Nanobody variants against a cupin domain

The site on this cupin domain-containing protein, from the Terrabacteria group, poses a mixed chemical problem. Aromatic and aliphatic side chains lie among acids and bases, so a binder must cover nonpolar surface while leaving charged groups with water or a partner.

Target sequence: MRIYNNRNTHLFCGHWNGSPVEIGEAFLTEVSQTEVRHKHPYHEYYVVLEGEAELELEGQRVPLKAGSVVMVEPGEWHEVVAISAQGARWVIIKERSEPNSKIIQD

Starting nanobody sequence: QVQLVQSGGGLVQAGGSLRLSCAASVRISDLFSMGWYRQAPGKQRELVADIFDDGDTQYADSGKGRFTISRDNAKNTVYLQMNRLKPEDTAVYYCHALIPSPGATEAWGQGTQVTVSS

Predicted structure:
């Protein structure tokens, strides 16, 4: 199974190794390390392992803290807008791994 | 943002060769993979070839044995050498990068037309 495992980022499965679902993990300290505001036609889950962050989801601020699970529904605009000074670690699960599926607001 | 700028492509007779190039705005050693997809009219965009961060490669069956992907880290450029081209290779070819972030992030080149005449 081909995975990415470098620095603070792990890409465990997705279209690159034949998985129908996409699963990755990262430890992040700055919002600039995250994706810009976007949406896609599938469910996405944030599973927070440590630290704290904030997700903006359709105009609402949703806390991301250790033990949280947040589901983004198909078509919902989202982006991480804050990360605590100590950083945060979370897993991303996407129900589909499709290379040409994201829409960016700008 | 990672930008991918493509060059190469064009019209070639069946049996001919073309080399596609894709330059990245970042060090390609920092990307999980770079590669090429293609899309013929009325069809879905499909993988052609990938080269991964460890140098390993993967090829779709349609081009296996005829296409070779390679990279030049000093130039931040990936190449697709396409030999023994067939009319069914006619498509728009897109450079693709897989960027390591929580939930993989992707960048796409502008696309280049490859037309193989019979």
């Amino acid at each position: 199974m081909r995975i990415y495992n470098n620095r603070n980022t792990h890409l465990f499965c997705g279209h690159w190794n034949g998985s129908p679902v996409e699963i990755g993990e990262a430890f992040l300290t700055e919002v600039s390390q995250t994706e810009v505001r976007h949406k896609h036609p599938y469910h996405e889950y944030y599973v927070v392992l440590e630290g704290e962050a904030e997700l903006e989801l359709e105009g609402q601020r949703v806390p991301l803290k250790a033990g949280s699970v947040v589901m983004v529904e198909p078509g919902e605009w989202h982006e991480v807008v804050a990360i605590s000074a100590q950083g945060a670690r979370w897993v991303i699960i996407k129900e589909r791994s499709e290379p040409n599926s994201k829409i960016i607001q700008d | 943002q990672v930008q991918l700028v493509q060059s190469g492509g064009g019209l070639v007779q069946a049996g001919g060769s073309l080399r596609l190039s894709c330059a990245a705005s970042v060090r390609i050693s920092d990307l999980f993979s770079m590669g090429w997809y293609r899309q013929a009219p009325g069809k879905q965009r499909e993988l052609v070839a990938d080269i991964f961060d460890d140098g390993d490669t993967q090829y779709a069956d349609s081009g296996k044995g005829r296409f070779t992907i390679s990279r030049d880290n000093a130039k931040n450029t990936v190449y697709l050498q396409m030999n023994r081209l067939k009319p069914e290779d006619t498509a728009v070819y897109y450079c693709h990068a897989l960027i390591p972030s929580p939930g993989a992030t992707e960048a796409w080149g502008q696309g280049t037309q490859v037309t193989v005449s019979s």

Numbering runs sequentially along each chain, not by an antibody scheme. All structures are modelled, and the effect of each change is computed rather than measured.

Ser101→Gly, in CDR3, is predicted to destabilize the complex greatly relative to the starting design. The serine only grazes target Thr9, Leu11 and Gln33, yet with glycine the binder has no reliable placement. Added backbone flexibility may unsettle the loop.

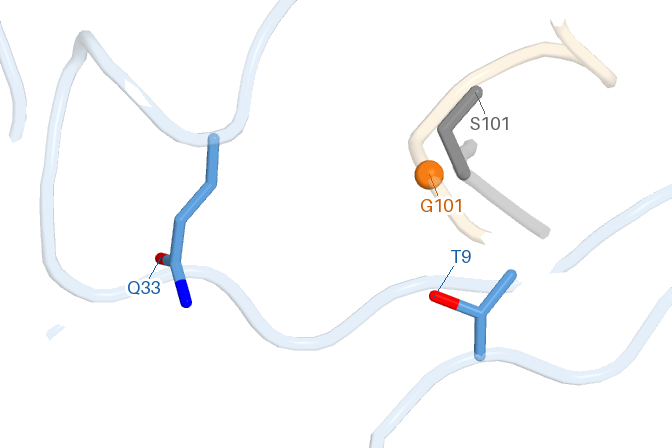
Ser101→Gly near target Thr9 and Gln33, with the old side chain gray, the new one orange and target residues blue. Dashes in these pictures mark polar contacts in a single prediction; the text goes by what most predictions agree on, which may be fewer bonds.

Pro100→Gln/Gly103→His is computed to be strongly affinity-reducing. In CDR3, Pro100 rests against target Tyr4, while Gly103 lightly touches residues including target Ile92 and Lys94. The variant's binding mode is uncertain, and neither change can be blamed alone.

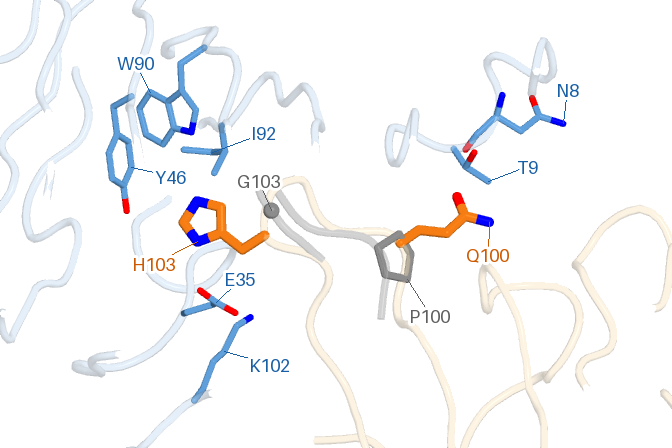
Pro100→Gln/Gly103→His with target Thr9, Glu35, Trp90, Ile92 and Lys102.

After Asp56→Asn, the binder is expected to roughly match the running best in affinity. This CDR2 aspartate forms a salt bridge with target Arg2, which the neutral amide only brushes. The bridge seems to add little, and the starting design stays.

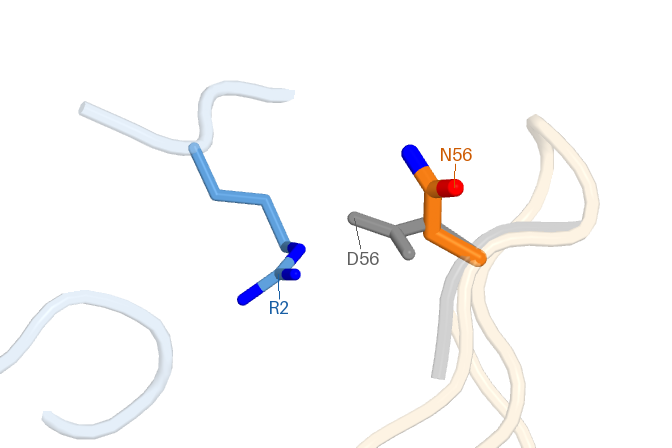
Asp56→Asn beside target Arg2.

The Pro100→Lys/Glu106→Asp variant's modelled grip is far looser. The original CDR3 residues lie against target Tyr4 and Pro99, respectively, and no dependable pose remains. A second loss involving Pro100 suggests that its rigid ring matters, though neither variant isolates it.

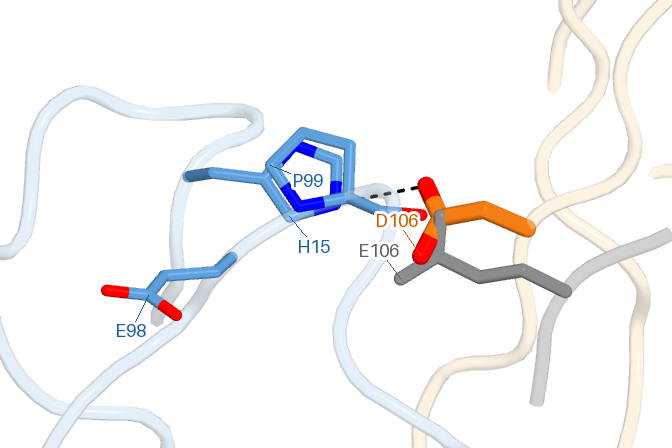
Glu106→Asp with target His15, Glu98 and Pro99.

Glu106→Leu greatly destabilizes the predicted complex. Leucine could in principle keep the glutamate's packing against target Pro99, but the binder can no longer be placed with confidence. This position may need a polar or acidic group.

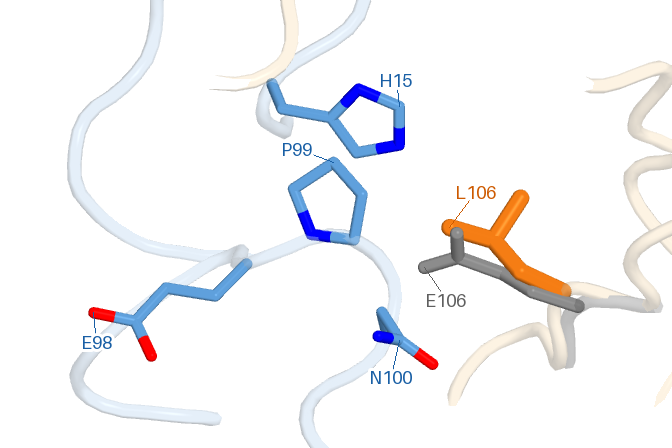
Glu106→Leu with target His15, Glu98, Pro99 and Asn100.

Ile99→Met is predicted to be affinity-reducing. This CDR3 isoleucine scarcely reaches target Leu11, and methionine leaves the pose unresolved. Contacts do not explain the loss, though a branched side chain might help shape the loop.

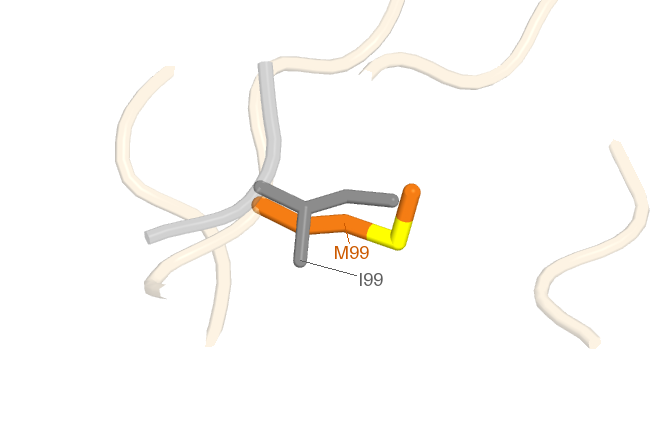
Ile99→Met, with no target residue near enough to draw.

After Leu98→Ile/Gly103→Phe, the binder shows a computed gain in affinity and becomes the running best. Ile98 keeps the leucine's contact with target Trp16 and adds target His15. Where glycine made only glancing contacts, Phe103 lies against target Gly24, Glu25, Ala26, Trp90 and Ile92. Binder Pro102 gains a backbone hydrogen bond to target Thr9 and contact with target Gln33, while binder Thr105 loses its hydrogen bond to target Glu35. Filling space against the target's strands plausibly helps, but the credit belongs to the pair.

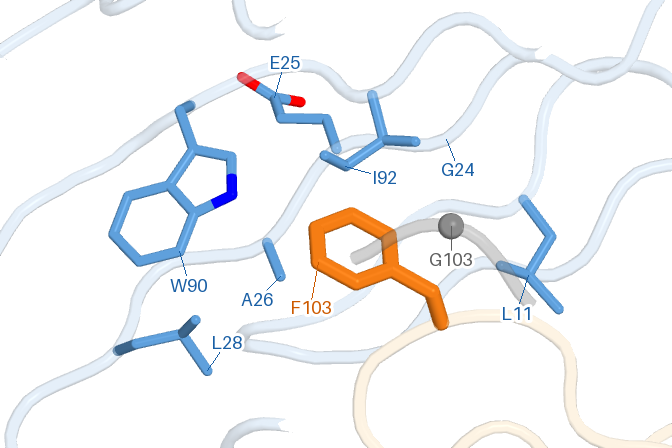
Gly103→Phe with target Gly24, Glu25, Ala26, Trp90 and Ile92.

The Asp53→Asn/Pro102→Val variant's predicted grip is much looser than that of the new running best. Asp53 in CDR2 sits against target Tyr4, and Pro102 meets target Thr9, Leu28 and Gln33. With both replaced, no credible pose emerges, and either change could be responsible.

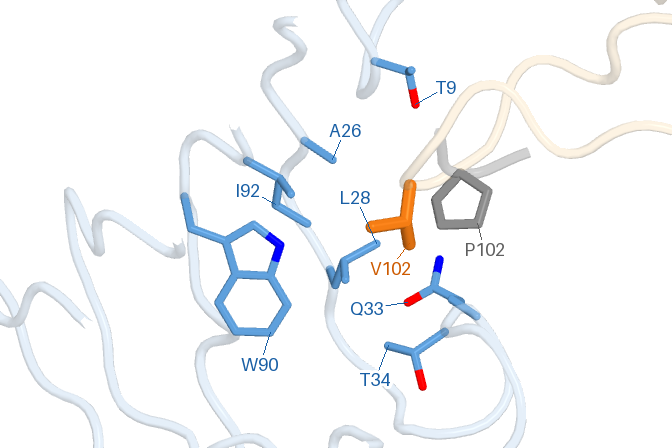
Pro102→Val with target Thr9, Ala26, Leu28 and Gln33.

Phe32→Gly/Phe52→Tyr destabilizes the modelled complex. Phe32 in CDR1 spans target Arg2, Ile3, Tyr4, Leu11 and Trp16, whereas glycine merely skims Tyr4. In CDR2, Tyr52 keeps the phenylalanine's contact with target Arg2 but loses target Trp16. The binder shifts and its CDR3 contacts rearrange. Removing the Phe32 ring from a largely nonpolar patch is the likelier cause, although it is not isolated.

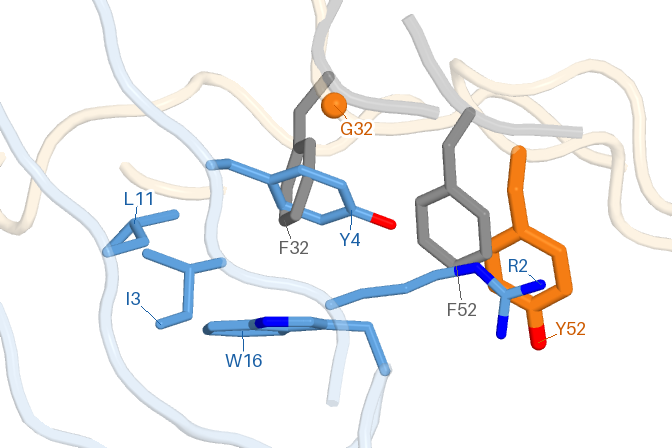
Phe32→Gly/Phe52→Tyr with target Arg2, Ile3, Tyr4, Leu11 and Trp16.

Asp54→Lys/Thr105→Ile is computed to be affinity-enhancing, and both changes are carried forward. In CDR2, Lys54 gives up the aspartate's salt bridge to target Arg2 and hardly contacts target Ile3. In CDR3, Ile105 settles against target Glu35, where threonine had no steady partner. Binder Gln58 gains a hydrogen bond to target Arg2 as binder Phe32 loses touch with that arginine, and binder His96 meets target Pro99. The new contacts may outweigh the lost bridge, but the share due to each change is unknown.

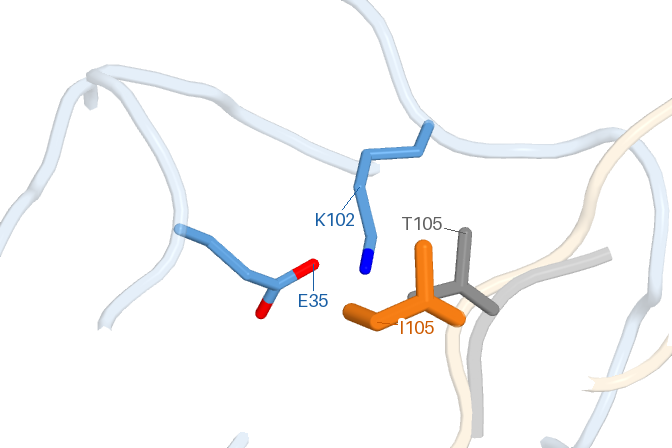
Thr105→Ile with target Glu35 and Lys102.

After Phe32→Leu/Thr57→Ile, a large loss in affinity is expected. Phe32 covers target Ile3, Tyr4, Leu11 and Trp16, while Thr57 in CDR2 just reaches target Arg2. The variant has no trustworthy pose. Leucine may be a poor substitute for a broad, flat ring, though Ile57 could also contribute.

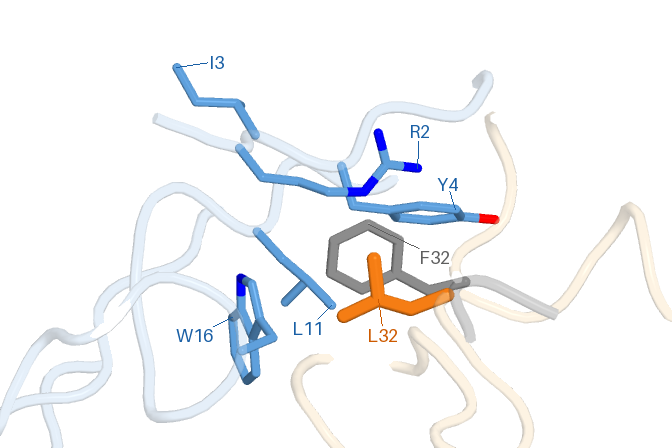
Phe32→Leu with target Arg2, Ile3, Tyr4, Leu11 and Trp16.

With Pro102→Val alone, the modelled grip is looser. Proline contacts target Leu28, Gln33 and Thr34 and makes a backbone hydrogen bond to target Thr9. Valine instead lies against target Ala26, Trp90 and Ile92, and binder Phe103 moves from target Gly24, Glu25 and Ala26 to target Glu35 and Lys94. Proline probably sets a loop shape that nonpolar contact alone cannot replace.

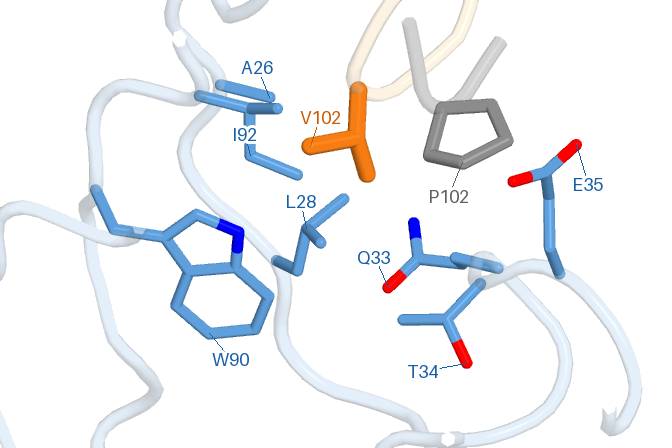
Pro102→Val with target Ala26, Leu28, Gln33, Thr34, Trp90 and Ile92.

Phe32→Met/Asp53→Asn is predicted to destabilize the complex severely. Phe32 covers the patch around target Leu11 and Trp16, while Asp53 now only grazes target Tyr4. The variant cannot be placed reliably. Flexible methionine may not reproduce the ring's packing, but the lost acid could matter too.

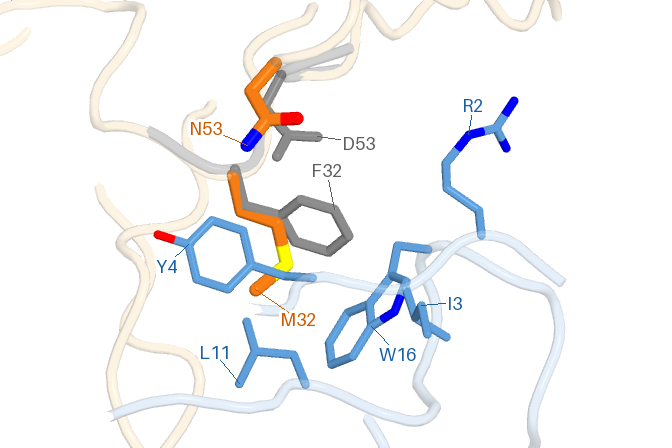
Phe32→Met/Asp53→Asn laid onto the earlier design's pose, with target Arg2, Ile3, Tyr4, Leu11 and Trp16.

Phe103→Glu is modelled as affinity-enhancing and gives the new running best. Of the ring's contacts, glutamate keeps only target Ile92, but it lies along target Lys94 and forms salt bridges with target Lys94 and Lys102. These pairings appear to outweigh both the lost packing and the nearby negative charges of target Glu22 and Glu44. Binder Ser101 also gains a hydrogen bond to the backbone of target Gln33, and binder Asp53 closes against target Tyr4. Against this, binder Pro102 loses its bond to target Thr9, binder Ala104 leaves target Leu11, and binder Arg27 nears the like-charged target Arg7.

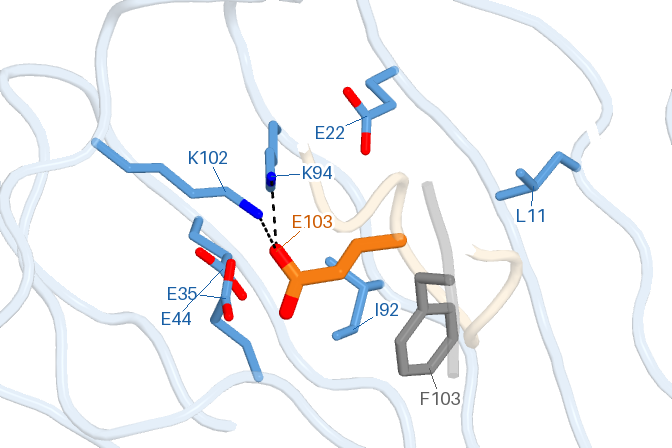
Phe103→Glu with target Glu22, Glu44, Ile92, Lys94 and Lys102.

After Gln58→Trp/Ala104→Leu, computed affinity falls far below the running best. Gln58 hydrogen-bonds to target Arg2. Ala104 fits against target Trp16 while its backbone bonds to target Glu22 and Lys102. The bulkier pair yields no settled pose, perhaps because leucine crowds a close backbone approach, or because tryptophan disrupts the arginine contact.

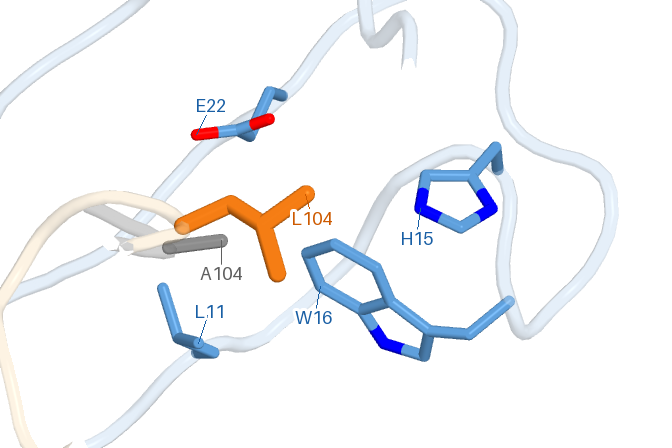
Ala104→Leu with target Leu11, His15, Trp16 and Glu22.

The Phe52→Tyr/Glu106→Asp variant's predicted grip is about as tight as before, and the running best stays. Tyr52 retains contact with target Arg2 and Trp16. Asp106 still touches target Pro99, and trades a hydrogen bond to target His15 for a salt bridge with target Lys102. Binder Glu103 loses its own bridge to that lysine, and binder Gln58 its bond to target Arg2, so gains and losses may cancel. This tolerance points toward Pro100→Lys and Phe32→Gly as the costly halves of the earlier pairs, though the backgrounds differ.

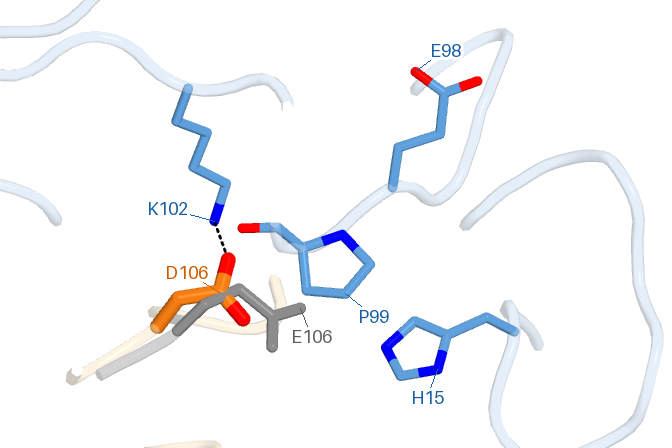
Glu106→Asp with target His15, Glu98, Pro99 and Lys102.

Asp53→Asn alone greatly destabilizes the computed complex. Aspartate rests against target Tyr4, whereas asparagine finds no steady contact. The pose shifts, binder Ile98 leaves target His15, and framework Trp108 loses its hydrogen bond to the backbone of target Pro99. The aspartate's own contact does not explain so large an effect. This change could nonetheless account for much of the loss in both earlier pairs containing it, which weakens the case against Met32.

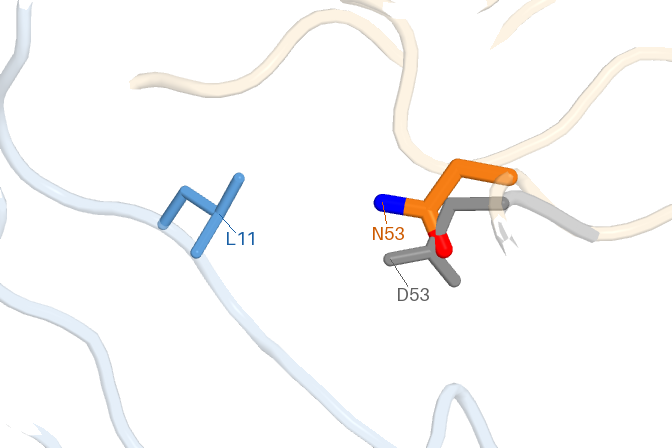
Asp53→Asn near target Leu11, with the old binder laid onto the new pose.

The overall best design carries Asp54→Lys/Leu98→Ile/Gly103→Glu/Thr105→Ile. It is predicted to bind far better than the start, with a confidently modelled interface.

Final sequence: QVQLVQSGGGLVQAGGSLRLSCAASVRISDLFSMGWYRQAPGKQRELVADIFDKGDTQYADSGKGRFTISRDNAKNTVYLQMNRLKPEDTAVYYCHAIIPSPEAIEAWGQGTQVTVSS

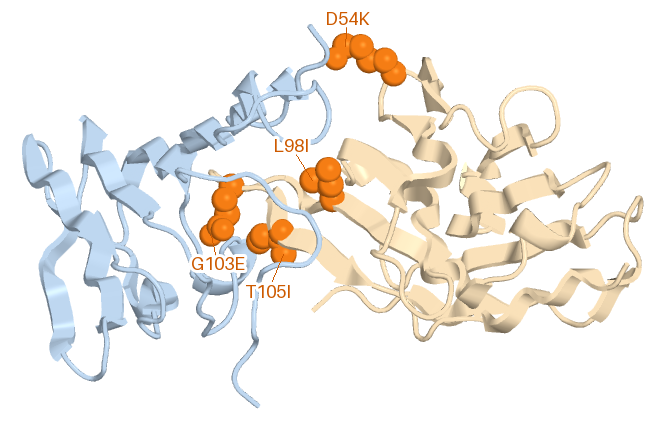
The final complex, with the target pale blue, the binder pale orange and side chains that differ from the start as orange spheres.

Against this target, the predictions favor a CDR3 that combines packing with charge pairing. The clearest preference is glutamate at 103, reaching target Lys94 and Lys102. Around it they favor Ile99, Ser101, Pro102 and an acid rather than leucine at 106. Paired changes also support Pro100, a small residue at 104, and isoleucines at 98 and 105.

Elsewhere, the predictions favor aspartate at 53 and, less certainly, aromatic rings at 32 and 52 against target Trp16. Framework Tyr37 and Trp108 contact target Pro99 but are untested, while the salt bridge from either 54 or 56 to target Arg2 appears dispensable. The changes to avoid are neutralizing Asp53, stripping the ring from position 32, and replacing the CDR3 residues that seem to hold the loop's shape, even where they hardly touch the target.